A nanobody against a Streptomyces DUF2218 domain-containing protein

The starting design was a nanobody that sat against a largely helical face of its target, a DUF2218 domain-containing protein from Streptomyces. The structures and binding effects described here were all computed, and would take experiments to confirm.

The target sequence was: MTSRSRARVATDRPQRYAKQLAAHLGRRIETTWDEETGHGRLIFPDGIGTMTAQPGALLLTVEGDAQHLAALKDGAARHLVRFGAKDELTVHWQRNPAAAPARLHPGLHSCDEPTQRTRA

The nanobody began as: QVQLVESGGGLVQAGGSLRLSCAVSGRSDDDYLVGWFRQAPGKEREFVATIDVSFGITLYADSVKGRFTISRDTAKNMVFLQMNSLKIEDTALYYCAVQEKGGKITSISPDSFDYWGQGTQVTVSS

Structure prediction before any mutation:
């Protein structure tokens, strides 16, 4: 049961936070951070994570056993929020695909594909 | 100093479930590991599962993967072991332990853990 989640952390210091997270997690797991490409990897016992620095954001992904990802996502979020408190960092994980289809619908729905494109 | 108190052990029928708890006191932060180990009579102490409290990284022994889940409640300084689909072979005295200094999550030798609880007995009957 492999699950994937991602988060976009808005910050003007994505490289600094990625490097710091890799260093702190590196005490527990194998991590890499490549300053030239702005890409890093996190090797968990039951999954893999990535960090990508972009202008204005740090992008995070995790993939692995769905049962075990929840604690990891919570811990990573708490860590970033704690040491990024001056920058008011927030982390919101999004599961992919949707973890709970909205079944609130009453009976009739327009046909609407979840994969529709959003324009710029 | 760190002190550990386990609870939640008992007698349960094979196929049943139990939840063990480990109350951790004496730490002012969350930068440590908590592990569960077990020891059946006449056997060596065996690693069961560990969690990094700060990041939530977990590791399980192959014999329990998919049946046991380790978790934490950082607000209460509690660590839990949810044991499902219990087998007679899971019968043992279960210990929680703390690794106070940083180490890899794969540092699972009992010698790597600094503090130990007194243990809670789990007995699985047919």
């Amino acid at each position: 049961m492999t699950s994937r989640s991602r988060a976009r952390v808005a910050t003007d210091r994505p490289q600094r936070y990625a490097k710091q997270l890799a260093a702190h997690l590196g005490r527990r797991i194998e991590t890499t951070w490549d300053e030239e490409t702005g890409h890093g990897r996190l090797i968990f016992p039951d999954g893999i994570g990535t960090m990508t620095a972009q202008p204005g954001a740090l992008l995070l992904t995790v993939e692995g056993d769905a049962q075990h990802l929840a604690a990891l996502k919570d811990g990573a979020a708490r860590h970033l929020v704690r040491f990024g408190a001056k920058d008011e960092l927030t982390v919101h994980w999004q599961r992919n695909p949707a973890a709970a289809p909205a079944r609130l619908h009453p009976g009739l729905h327009s046909c609407d594909e979840p994969t529709q494109r959003t324009r710029a | 100093q760190v002190q550990l108190v386990e609870s939640g052990g008992g007698l349960v029928q094979a196929g049943g479930s139990l939840r063990l708890s480990c109350a951790v006191s004496g730490r002012s932060d969350d930068d440590y590991l908590v592990g569960w180990f077990r020891q059946a009579p006449g056997k060596e102490r065996e690693f069961v599962a560990t969690i990094d409290v700060s990041f939530g990284i977990t590791l399980y022994a192959d014999s329990v993967k998919g049946r046991f889940t380790i978790s934490r409640d950082t607000a209460k300084n509690m660590v839990f072991l949810q044991m499902n689909s219990l087998k007679i072979e899971d019968t043992a005295l279960y210990y929680c332990a703390v690794q106070e200094k940083g180490g890899k999550i794969t540092s699972i030798s009992p010698d790597s853990f600094d503090y130990w609880g007194q243990g809670t007995q789990v007995t699985v009957s047919s």

Residues are numbered sequentially along each chain, not by an antibody scheme. In the binder's CDR1, Asp30 formed salt bridges with the target's Arg78 and Arg82, and Asp31 with Arg27 and Arg28. In CDR2, Asp52 also paired with Arg28, Phe55 lay against His24, Leu25 and His79, and Ile57 against Ile29, Phe44 and Pro45. CDR3 ran along the target from Gly26 to Ile29, hydrogen bonding largely through backbone atoms. Each variant was made from the best design so far, the incumbent, and compared with it.

The first variant carried L33I and S54R, which were expected to strengthen the complex. In CDR1, Ile33 rested on the target's Arg28 as leucine had. In CDR2, Ser54 had made a backbone hydrogen bond with the target's Arg78, whereas Arg54 lost it and sat near the like charge of Arg82. The binder's Thr74 gained contact with Arg78, but these changes did not clearly explain the improvement. Both mutations were carried forward.

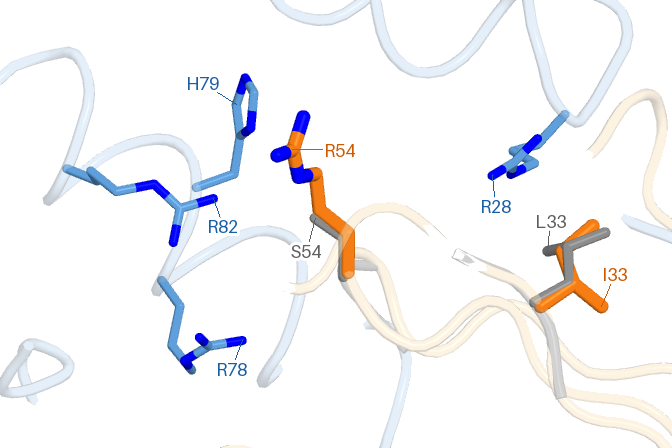
L33I and S54R, with old side chains in gray, new ones in orange and the target's Arg28, Arg78, His79 and Arg82 in blue. The close-ups each come from a single predicted structure, whose polar contacts are dashed; only those that persist from model to model count as bonds in the text.

D52Q with R54K presumably made the binder far inferior to the incumbent. Gln52 still lay against the target's Arg28 but, being neutral, could not form the salt bridge. Lys54 hydrogen bonded to the target's His24 and Arg78, while the binder's Asp30 lost Arg82. The missing charge at 52 was a plausible cause, though it was not isolated.

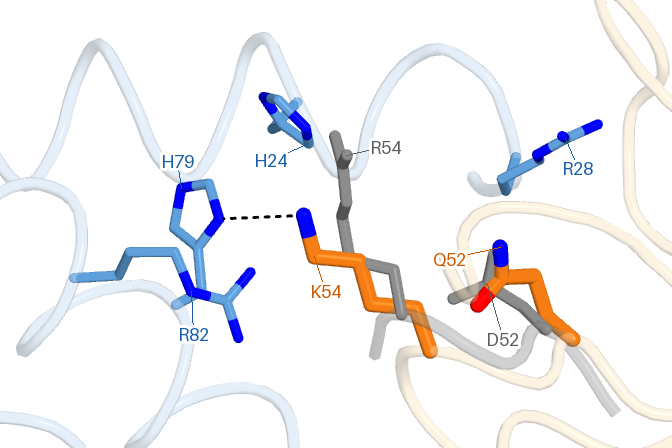
D52Q and R54K beside the target's His24, Arg28, His79 and Arg82.

The variant with I57Y and T58M, both in CDR2, was predicted to bind much less strongly. Ile57 had nestled against the target's Arg28 and Ile29, while Thr58 only grazed Pro45 and His68. The variant could not be placed reliably on the target, so whether the added bulk was responsible remained a guess.

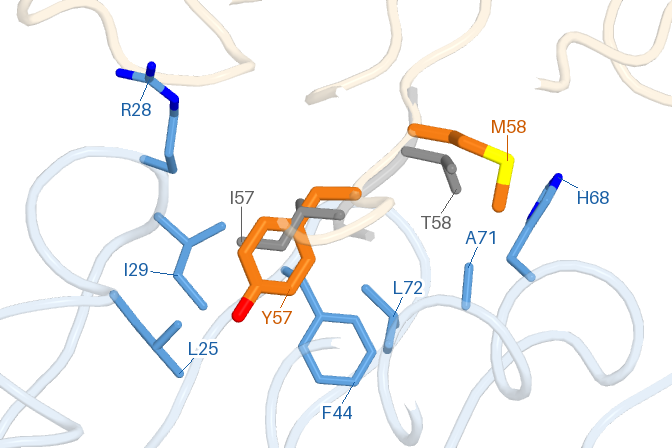
I57Y and T58M with the target's Leu25, Arg28, Ile29, Phe44 and His68.

Introducing D30W and D52Q sharply decreased the computed affinity. This pair removed the acids that had engaged the target's Arg78 and Arg82 on one side and Arg28 on the other. No dependable binding arrangement emerged, perhaps because so basic a surface needed some of that negative charge.

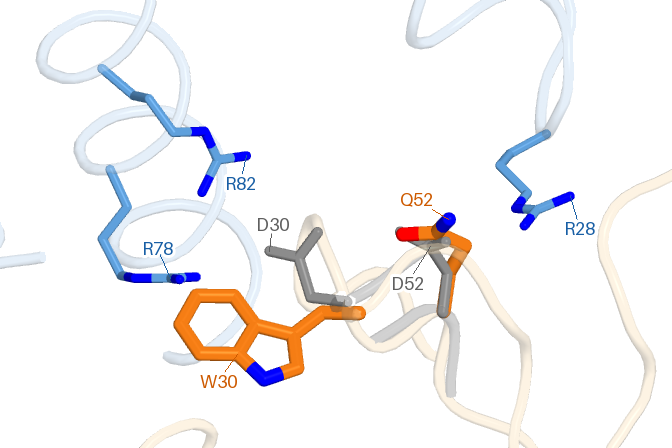
D30W and D52Q laid onto the incumbent's pose, near the target's Arg28, Arg78 and Arg82.

Under D52P and R54N, the modelled interface became far weaker. Pro52 touched the target's Arg28 without a salt bridge, and Asn54 only brushed it. The binder shifted, with its Phe55 leaving His24 and His79 for Arg28 and its Ile57 meeting His68 and Ala71. Proline restricts the backbone, so it may have altered the loop as well as removing a charge.

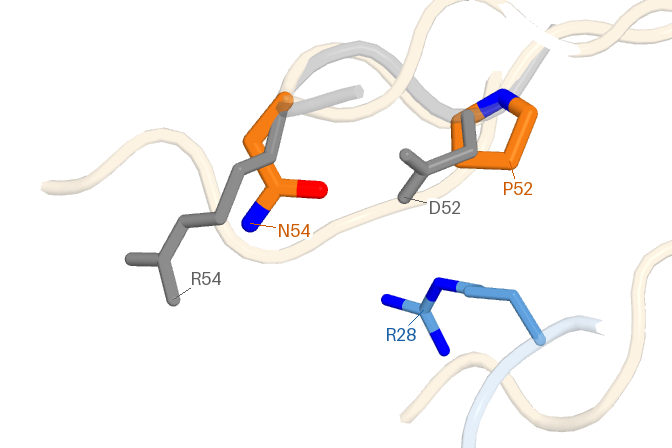
D52P and R54N near the target's Arg28, with the old binder laid onto the new pose.

In CDR3, G103N and K104G were expected to weaken the complex greatly. Gly103 had made a backbone hydrogen bond with the target's Arg28, and Lys104 had lain along that arginine while bonding to the backbone of Gly26, Arg27 and Ile29. The variant found no convincing pose. Moving the glycine along by one position may have changed the loop's shape, and it also cost the lysine side chain.

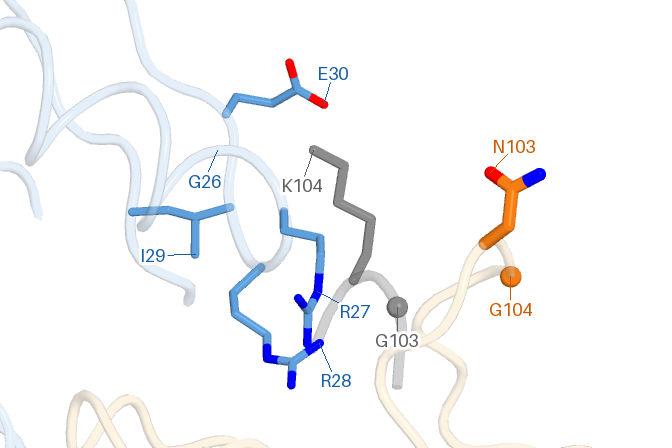
G103N and K104G laid onto the incumbent's pose, beside target residues Gly26 to Glu30.

R54N with I57W left the binder far behind the incumbent in predicted binding. Asn54 made a backbone hydrogen bond with the target's Arg78, and Trp57 spread beyond Arg28 and Ile29 to Leu25, Ala71 and Leu72. But the binder's Phe55 lost His79, and its Asp30 lost Arg82. The large ring may have won its contacts by displacing its neighbours.

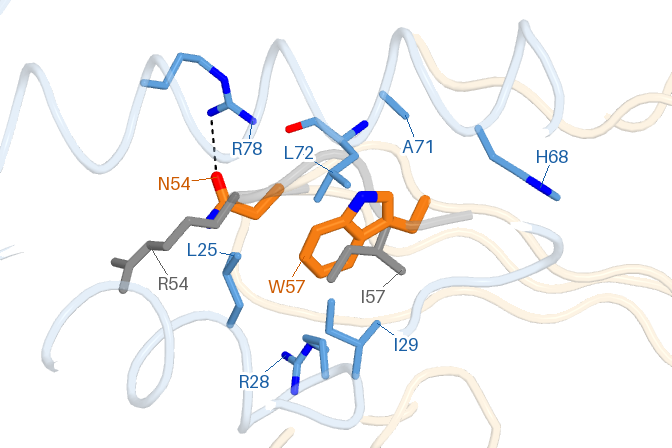
R54N and I57W with the target's Leu25, Arg28, Ile29, Ala71, Leu72 and Arg78.

The D52E and I105M variant was computed to bind less strongly. Glu52 preserved the salt bridge to the target's Arg28. In CDR3, Met105 kept the backbone bond to Arg28, but its side chain lay on that arginine where isoleucine had met Pro45. The loss was smaller than in variants that neutralized position 52, which suggested that the charge helped, although either longer side chain might have spoiled the fit.

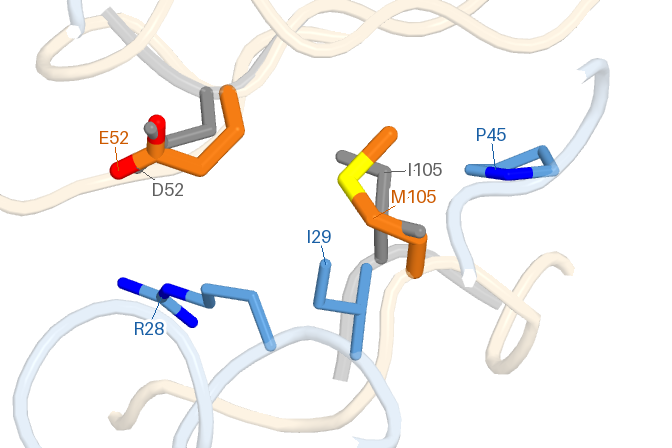
D52E and I105M with the target's Arg28, Ile29 and Pro45.

Introducing D52Y and I57Y greatly lowered the predicted affinity. Tyr52 lay on the target's Arg28 with no ion pair, and Tyr57 met Phe44 in place of Arg28 and Ile29. An aromatic ring can stack against arginine, but here the two rings apparently did not make up for what they replaced.

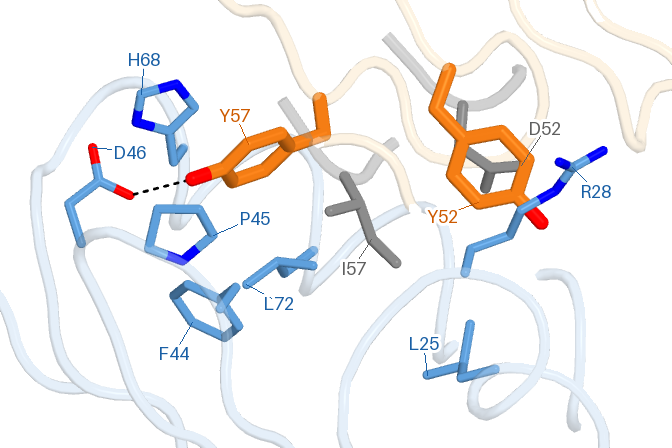
D52Y and I57Y with the target's Leu25, Arg28, Phe44 and Pro45.

Under D30S and D31L, the modelled interface became neither appreciably stronger nor weaker. Ser30 had no lasting contact and Leu31 only skimmed the target's Arg28, so the CDR1 salt bridges to Arg27, Arg28, Arg78 and Arg82 were gone. They may have contributed little on balance, as is common when water competes for exposed charges. The incumbent was retained.

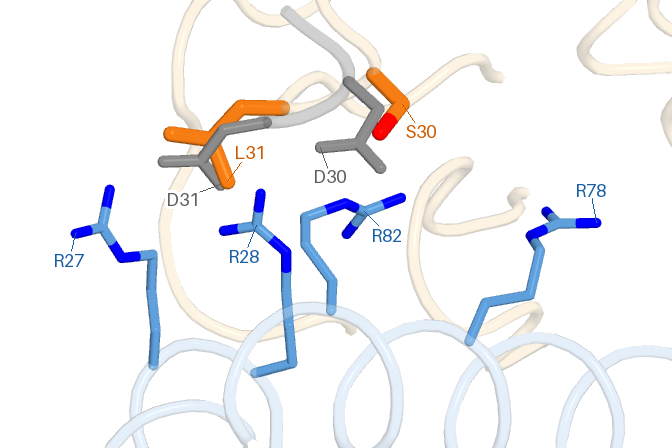
D30S and D31L near the target's Arg27, Arg28, Arg78 and Arg82.

D30G with R54Y was expected to strengthen the complex. Gly30 gave up the salt bridges to the target's Arg78 and Arg82. Tyr54, replacing a positive charge close to Arg82, hydrogen bonded to both Arg82 and His79 and set its ring against the histidine. Relief of repulsion and a better fit offered a likely explanation, though the glycine's share was unknown. This variant became the incumbent, carrying L33I with it.

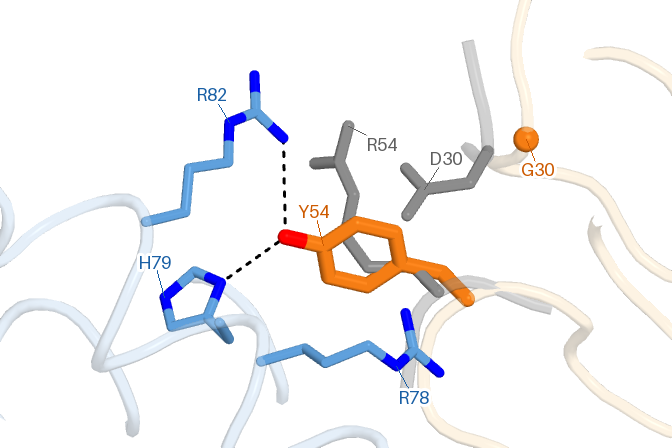
D30G and R54Y with the target's Arg78, His79 and Arg82.

F55T and T58S presumably made the binder inferior to this new incumbent. Phe55 had fitted among the target's Leu21, His24, Leu25, Ala76 and His79. The smaller Thr55 kept only Leu25 and added a backbone bond to Gly75, while the binder's Tyr54 lost His79. Position 58 was peripheral before and after, so the vacated pocket seemed the likelier cause.

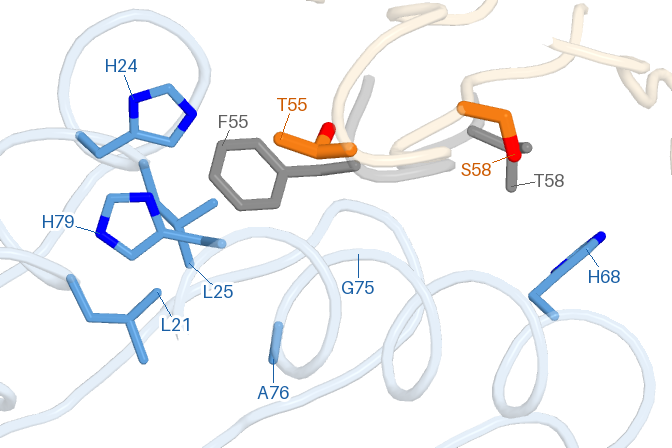
F55T and T58S with the target's Leu21, His24, Leu25, Gly75, Ala76 and His79.

The variant bearing G102W and G103S was predicted to bind far less strongly. In the incumbent, both CDR3 glycines hydrogen bonded through the backbone with the target's Arg28. With side chains added, no reliable pose was found. Glycine permits close approach and unusual backbone angles, and the loop may have needed either.

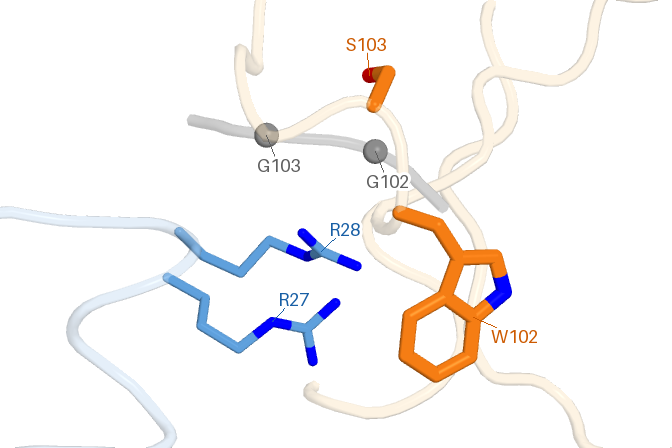
G102W and G103S laid onto the incumbent's pose, near the target's Arg27 and Arg28.

Introducing G56D and K104Y cut the computed affinity severely. Gly56, in CDR2, had sat just within reach of the target's His68, Ala71 and Leu72, while Lys104 had followed the backbone from Gly26 to Ile29. The variant's placement was uncertain. An acid beside that fairly nonpolar patch could have been costly, as could a rigid ring in place of the flexible lysine.

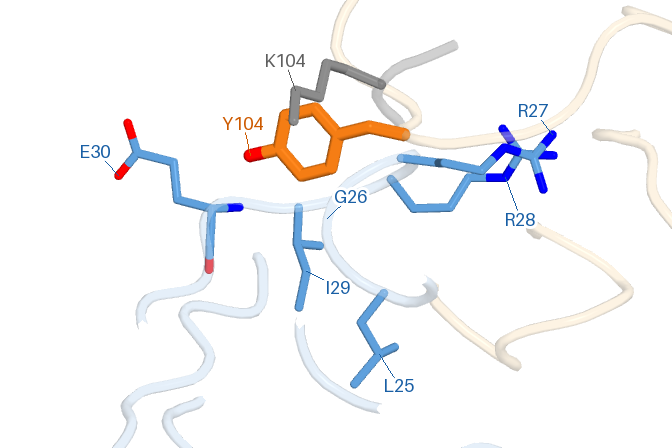
K104Y laid onto the incumbent's pose, beside target residues Leu25 to Glu30.

Under D52Y and Y54A, the predicted interface became much weaker. Tyr52 touched the target's Arg28 without the salt bridge, and Ala54, too short to reach His79 or Arg82, only grazed Gly75. The binder's Asp31 also lost its pairing with Arg28. Both ends of the site seemed to suffer at once.

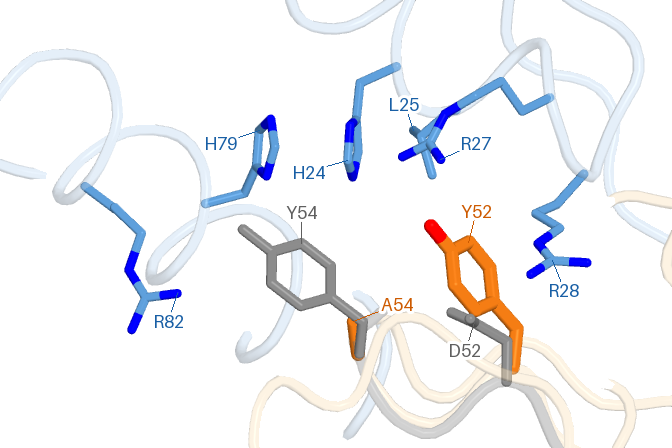
D52Y and Y54A with the target's His24, Arg28, His79 and Arg82.

Y32E with F55G was expected to weaken the complex considerably. Position 32, in CDR1, made only glancing contact with the target's Arg28 as either residue. Gly55 left the phenylalanine's pocket empty and merely brushed Ala71, and the binder's Tyr54 lost its hydrogen bond to His79. Together with the threonine result, this suggested that position 55 needed bulk.

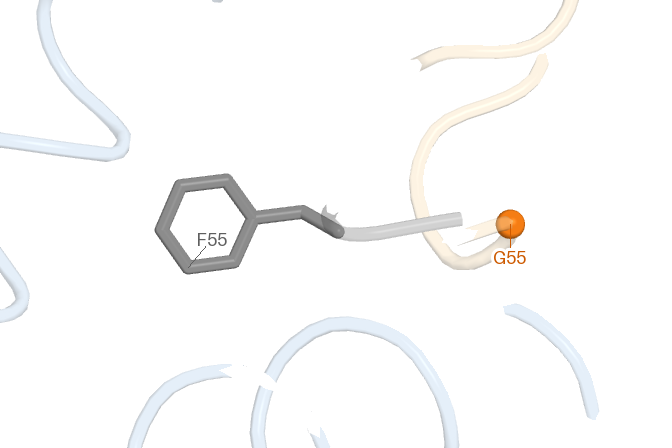
F55G, with the old binder laid onto the new pose and no target residue near enough to draw.

D52Y with G103D made the binder far inferior to the incumbent in modelled binding. Asp103 kept the backbone bond to the target's Arg28, but formed no salt bridge to replace the one lost at 52. The binder's Asp31 and Gly102 lost their bonds to Arg28 too. An acid elsewhere near this arginine was apparently no substitute.

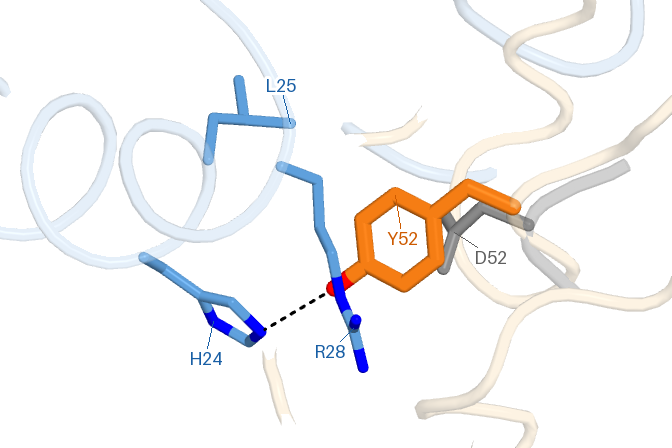
D52Y with the target's His24, Leu25 and Arg28.

The D52Q and G102Q variant was computed to bind much less strongly. Gln102 lay against the target's Arg28 and hydrogen bonded to it, but Gln52 again lacked the salt bridge. The binder's Ile33 lost Arg28, Tyr54 lost Arg82 and Phe55 lost Ala76. The new glutamine contact seemed a poor exchange for these.

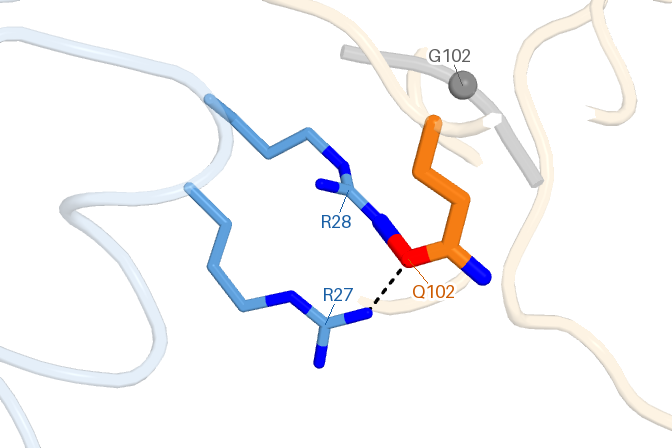
G102Q beside the target's Arg27 and Arg28.

The best design overall was therefore the one carrying D30G, L33I and S54Y relative to the start, with position 54 having passed through arginine. It was predicted to bind better than the starting nanobody, through a confidently modelled interface.

Its sequence was: QVQLVESGGGLVQAGGSLRLSCAVSGRSDGDYIVGWFRQAPGKEREFVATIDVYFGITLYADSVKGRFTISRDTAKNMVFLQMNSLKIEDTALYYCAVQEKGGKITSISPDSFDYWGQGTQVTVSS

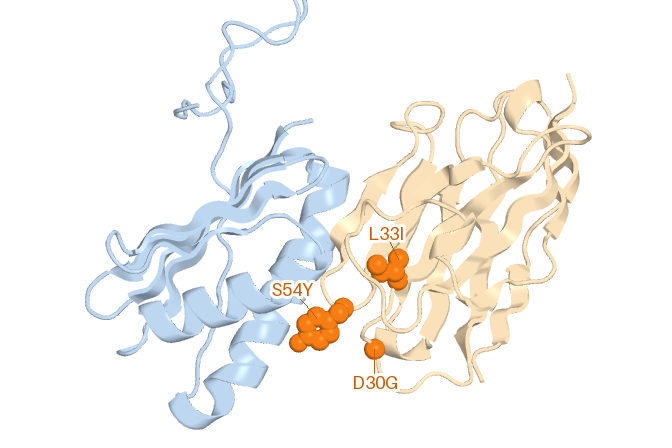
The final complex, with the target in pale blue, the binder in pale orange and the side chains changed from the start as orange spheres.

Because mutations came in pairs, what this target wanted at any one position remained an inference. Above all, the predictions favored a binder that wrapped the target's Arg28, with a short acid at 52 and a CDR3 that kept Gly102, Gly103, Lys104 and Ile105 for close backbone hydrogen bonding. They favored aromatic residues in CDR2, with Tyr54 offering a ring and a hydroxyl to the target's His79 and Arg82, and Phe55 filling the pocket around Leu21, His24 and Leu25. At 57 they favored a compact hydrophobe such as isoleucine, facing Ile29, Phe44 and Pro45. The CDR1 acids at 30 and 31 appeared dispensable despite their salt bridges. The changes to avoid, by these predictions, were neutralizing Asp52, shrinking Phe55, putting a large ring at 57, and replacing the CDR3 glycines or Lys104.